Engineer: What surface does this minibinder cover? Its target is a methyltransferase small domain-containing protein from Actinomycetes.

Target: MPPLTRDQEKLHAQACQLVDLDRDLTEDERAFVLDHWRASATTRSASDRAYFAPAGLARDMSLEFSGDRIIDLCAGIGRLAFHARDLWGHWPGPGREIVCIERNPLYVRVGRRVLPEASWICADIMAIPNMLDELGRFDCAISNPPYGAIPRSGNAPGGYRGRRFEYHALSLARLVADRAVFLIPQVSAPFSYSGVRQFVADDGDTEHAKFAAATGIALEANCGIDTSFHRDDWHDQVPSLEIVTTDFDDIEAPETMPAATRRRLTLLADLPSRDAASASPGRRSKRAA

Starting binder: MKKLTKEEWLFIKQFILFRRYEDFKPSPGFDIEYFKEHEEESYKKFISLVKENGLYYLINFLK

Analyst: It covers helical target residues, including Arg59, Asp60, Leu63 and Glu64, and loops carrying Trp88, Tyr193 and Cys223 to Asp226. The binder presents its first helix, the following loop and its fourth helix. Nothing here is measured; all structures and outcomes are model predictions.

Engineer: Would p.Lys13Arg/p.Gln14Met likely compromise the binder's hold?

Analyst: Yes, the predicted hold weakens. Arg13 keeps the salt bridge to target Glu64, but Met14 cannot replace Gln14's hydrogen bond to the target's Cys223 backbone. The binder shifts, and its Tyr21 loses a hydrogen bond to target His230. Those losses may explain the decline.

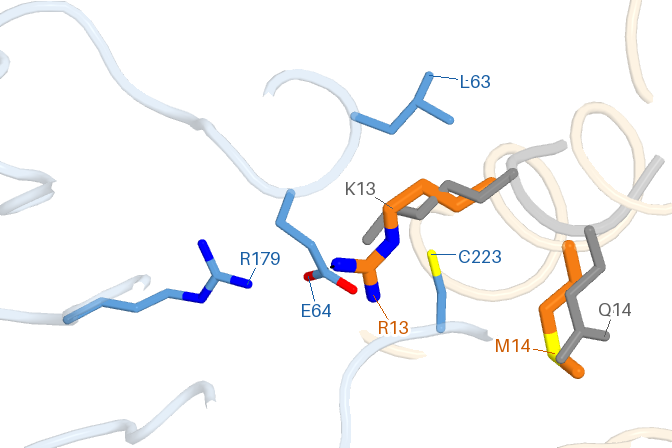
The p.Lys13Arg/p.Gln14Met substitutions near target Leu63, Glu64 and Cys223, with old side chains gray, new ones orange and target residues blue. Here and below, any dashes link polar atoms that lie close in one sampled model; the text goes by what most predictions agree on, which may be fewer bonds.

Engineer: Is p.Ile32Val/p.Phe61Leu an upgrade?

Analyst: Yes, a predicted upgrade, and it becomes the current lead. Position 32, in the second helix, has no steady target contact either way. In the fourth helix, Phe61 lies against target Arg59 and Leu63, whereas the smaller Leu61 only grazes Leu63. The binder moves and sheds other fourth-helix contacts, so the contacts don't explain the gain.

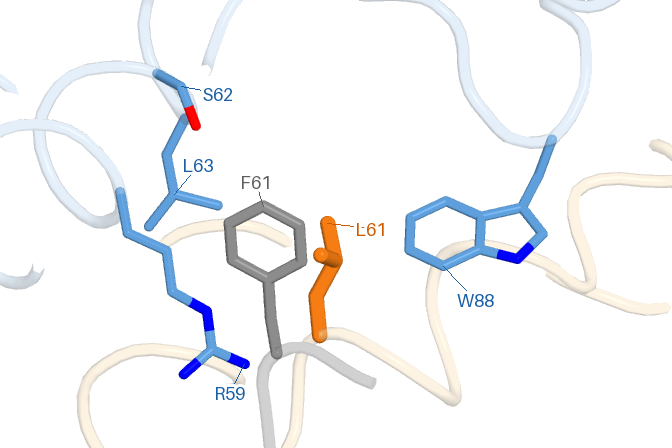
The p.Phe61Leu substitution near target Arg59, Leu63 and Trp88.

Engineer: Does p.Leu17Gly/p.Asn60Val make this binder stickier?

Analyst: No, it is predicted to be far less sticky, with no reliable placement. Leu17, in the first helix, nestles among target Leu63, Cys223, Gly224 and Ile225, while Asn60 only brushes target Trp88. Glycine removes that hydrophobic filling and tends to destabilize helices, making it the likelier culprit.

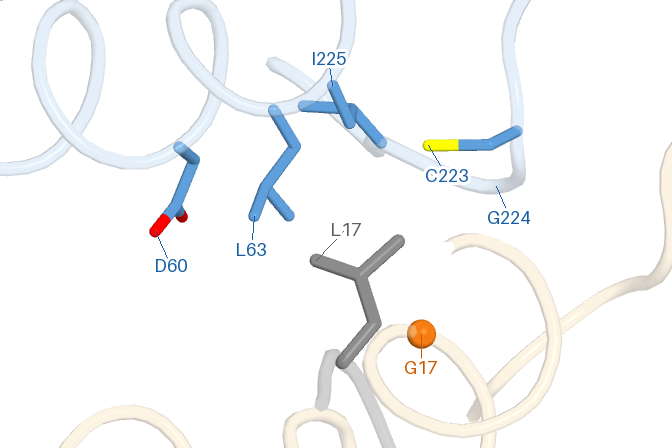
The p.Leu17Gly substitution near target Leu63, Cys223, Gly224 and Ile225.

Engineer: Would p.Ser27Gly/p.Ser42Ala likely loosen the hold?

Analyst: Unlikely; the hold probably tightens, and this becomes the current lead. Loop residue Ser27 rests on target Tyr193, while Gly27 skims Tyr193 and Phe199. Position 42 has no steady contact, and the shifted binder loses its Gln14 hydrogen bond. Glycine might ease the loop's turn, or alanine stabilize the third helix, but their effects are inseparable here.

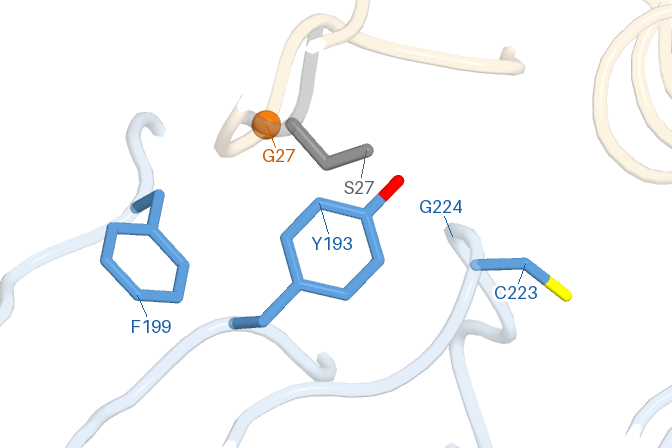
The p.Ser27Gly substitution near target Tyr193 and Phe199.

Engineer: Is p.Gln14Glu/p.Leu17Lys an upgrade?

Analyst: No, a large predicted downgrade, without a trustworthy binding position. Gln14 only grazes target Cys223 in the current lead, but Leu17 occupies the patch around target Leu63 and Ile225. Burying lysine's charge there is probably costly, though Glu14 may contribute.

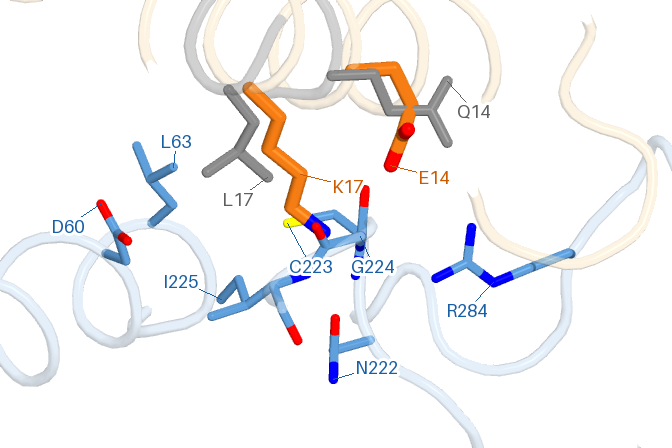
The p.Gln14Glu/p.Leu17Lys variant laid onto the earlier pose, near target Leu63, Cys223 and Ile225.

Engineer: Does p.Asn60Met make it stickier?

Analyst: No, it is modelled as about equally sticky, so the current lead stays. Asn60 now leans on target Trp88, whereas Met60 finds no lasting partner as the binder shifts. That contact seems dispensable.

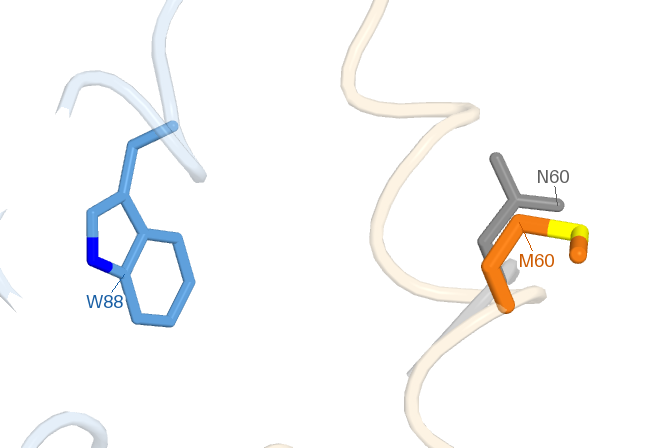
The p.Asn60Met substitution near target Trp88.

Engineer: Would p.Phe24Gln likely compromise the hold?

Analyst: Unlikely; the predicted hold tightens, making this the current lead. Loop residue Phe24 lies against target Gly224. Gln24 instead hydrogen-bonds to that glycine's backbone and to target Tyr193, and the binder resettles, restoring Gln14's bond to target Cys223. An amide apparently satisfies polar groups that a phenyl ring cannot.

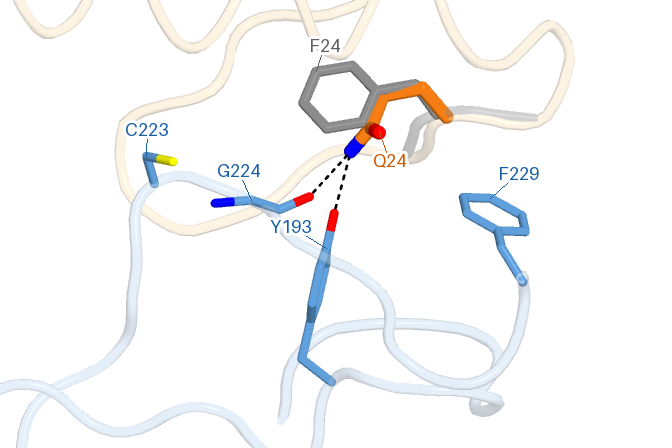
The p.Phe24Gln substitution near target Tyr193 and Gly224.

Engineer: Is p.Leu10Phe/p.Gly27Glu an upgrade?

Analyst: No, a steep computed downgrade. Phe10, in the first helix, touches target Cys223 as leucine does. Glu27 reaches further than glycine, contacting target Tyr193 and Phe199 and hydrogen-bonding to the Gly224 backbone. The added contacts don't account for the result; extra bulk at either position may displace the binder.

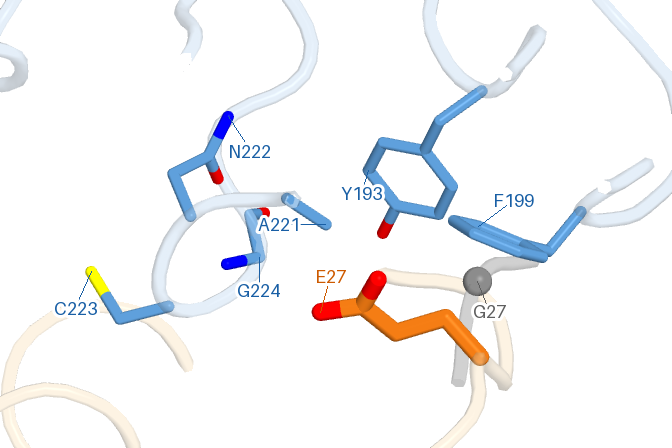
The p.Gly27Glu substitution near target Tyr193, Phe199 and Gly224.

Engineer: Does p.Leu10Glu/p.Gln14Lys make it stickier?

Analyst: No, much less sticky in the prediction. Glu10 gives up most of leucine's contact with target Cys223, and Lys14 touches that cysteine without glutamine's backbone hydrogen bond. Despite gains elsewhere, charged side chains seem a poor match for this uncharged spot.

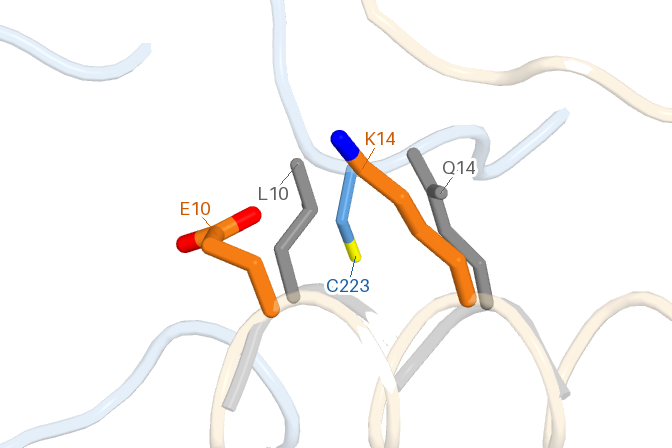
The p.Leu10Glu/p.Gln14Lys substitutions near target Cys223.

Engineer: Would p.Ile16Phe/p.Leu61Met likely weaken the hold?

Analyst: Yes, the predicted hold weakens sharply. Phe16, in the first helix, meets target Leu63 as isoleucine does, and Met61 reaches target Arg59, where Leu61 now has no steady contact. The binder shifts, gaining some contacts but losing others, including Leu10's with target Cys223. Crowding is plausible, though neither substitution is isolated.

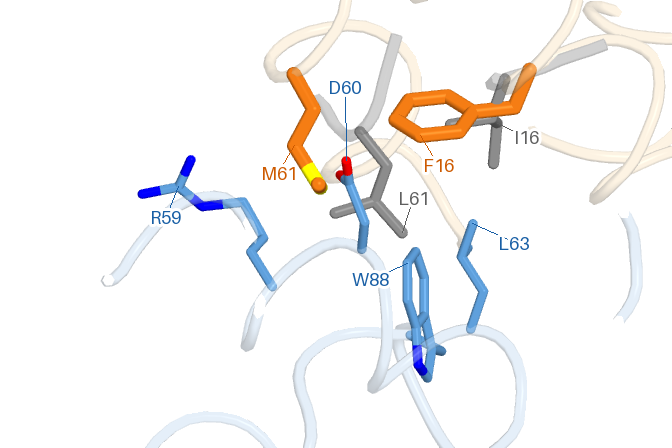
The p.Ile16Phe/p.Leu61Met substitutions near target Arg59 and Leu63.

Engineer: Is p.Lys13Leu/p.Lys25Glu an upgrade?

Analyst: No, a major predicted downgrade, with no dependable pose. In the current lead, Lys13 pairs with target Glu64, while loop residue Lys25 pairs with target Asp226 and hydrogen-bonds to Tyr193. Neither replacement can keep its salt bridge, and Glu25 would probably repel the aspartate.

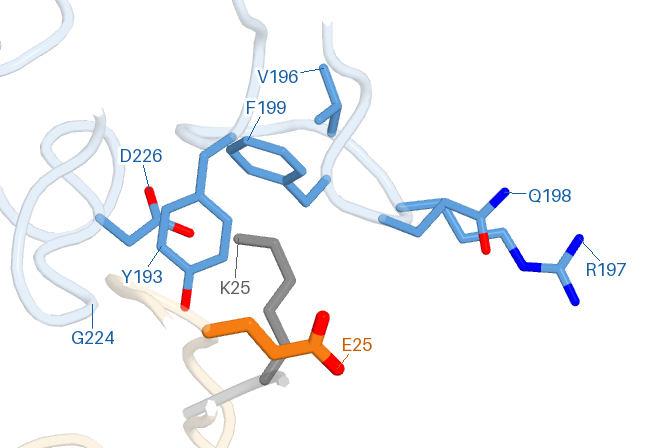
The p.Lys25Glu substitution laid onto the earlier pose, near target Tyr193, Arg197 and Asp226.

Engineer: Does p.Pro26Ile make it stickier?

Analyst: No, it is expected to be less sticky. Pro26 only brushes target Tyr193, and Ile26 has no steady contact. The binder moves toward target Arg264 and Leu267, losing the hydrogen bonds from Tyr21 to target His230 and Gln24 to target Tyr193. Proline's rigidity may keep the loop aligned.

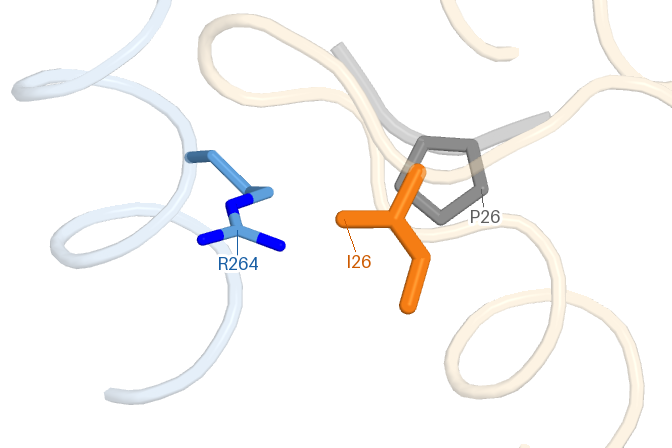
The p.Pro26Ile substitution near target Arg264, with the old binder laid onto the new pose.

Engineer: Would p.Phe30Arg likely compromise the hold?

Analyst: Yes, severely in the prediction. Loop residue Phe30 rests against target Gly224. Arg30 keeps that contact and adds a hydrogen bond to its backbone, but Gln14's bond to target Cys223 and Gln24's to target Tyr193 disappear. The ring may brace neighboring binder residues in a way that flexible, charged arginine cannot.

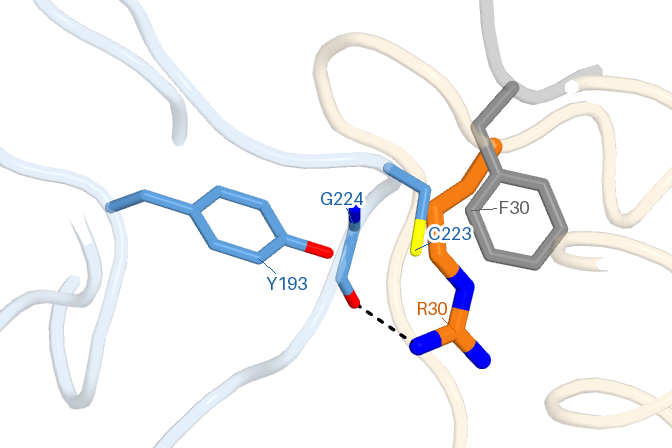
The p.Phe30Arg substitution near target Tyr193, Cys223 and Gly224.

Engineer: Is p.Arg20Trp/p.Lys25Leu an upgrade?

Analyst: No, a large modelled downgrade. Arg20, in the first helix, forms a salt bridge with target Asp60 despite the like charge of nearby Arg59. Trp20 covers both and Leu63, but offers no charge. Leu25 loses lysine's links to target Tyr193 and Asp226 and only skims Phe229 as the binder shifts. Hydrophobic contact apparently cannot replace these polar interactions.

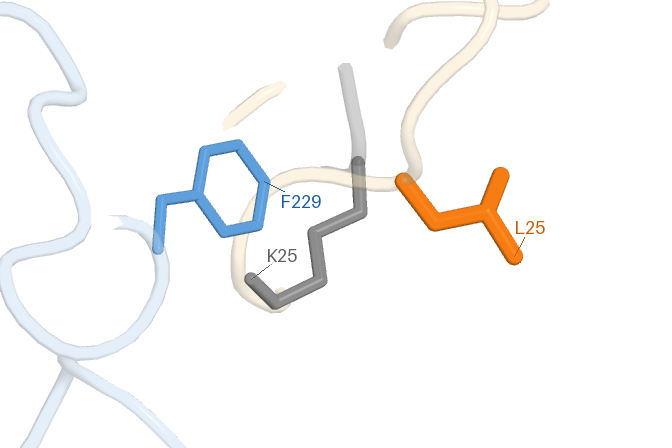
The p.Lys25Leu substitution near target Phe229, with the old binder laid onto the new pose.

Engineer: Does p.Asp23Asn make it stickier?

Analyst: No, about equally sticky by prediction, so the current lead stays. Both loop residues lie against target Phe229, suggesting that the negative charge matters little here.

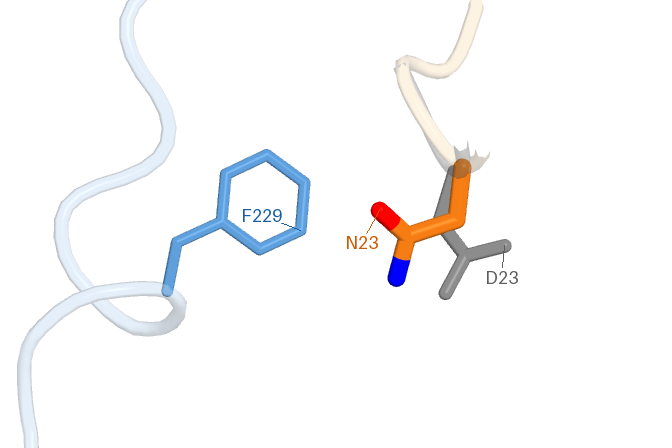
The p.Asp23Asn substitution near target Phe229.

Engineer: Which design comes out best?

Analyst: The one carrying p.Phe24Gln/p.Ser27Gly/p.Ile32Val/p.Ser42Ala/p.Phe61Leu. It is predicted to bind far better than the starting design, with a confidently modelled interface.

Final binder: MKKLTKEEWLFIKQFILFRRYEDQKPGPGFDVEYFKEHEEEAYKKFISLVKENGLYYLINLLK

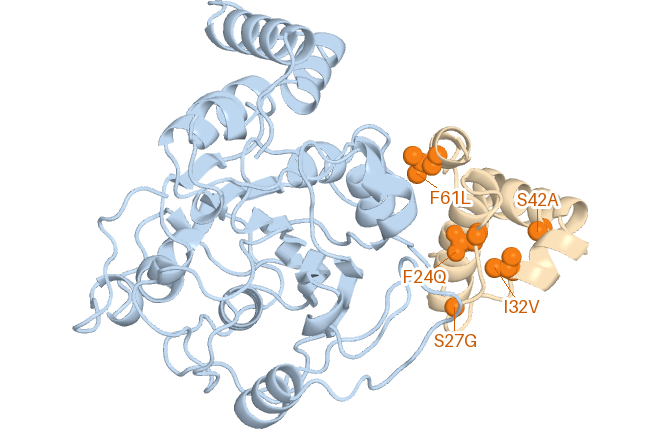
The final complex, with the target pale blue, the binder pale orange and side chains differing from the start as orange spheres.

Engineer: What does this target want from a binder?

Analyst: The predictions favor moderately sized hydrophobic residues on the first helix, with Leu10, Ile16 and especially Leu17 covering the target's surface around Leu63 and Cys223. Around these, they favor positive charges: Lys13, Arg20 and Lys25 opposite target Glu64, Asp60 and Asp226, respectively. Hydrogen bonds complete the fit, from Gln14 to the target's Cys223 backbone, Tyr21 to target Asp60 and His230, and Gln24 to target Tyr193 and Gly224.

They also favor keeping Pro26 and Phe30, and probably a small residue at binder position 27, while positions 23 and 60 tolerate some change. They argue against charge or a cavity at position 17, lost salt bridges, and added bulk that shifts the binder, although that evidence comes from paired substitutions. A new contact is no guarantee of improvement, particularly when existing hydrogen bonds disappear.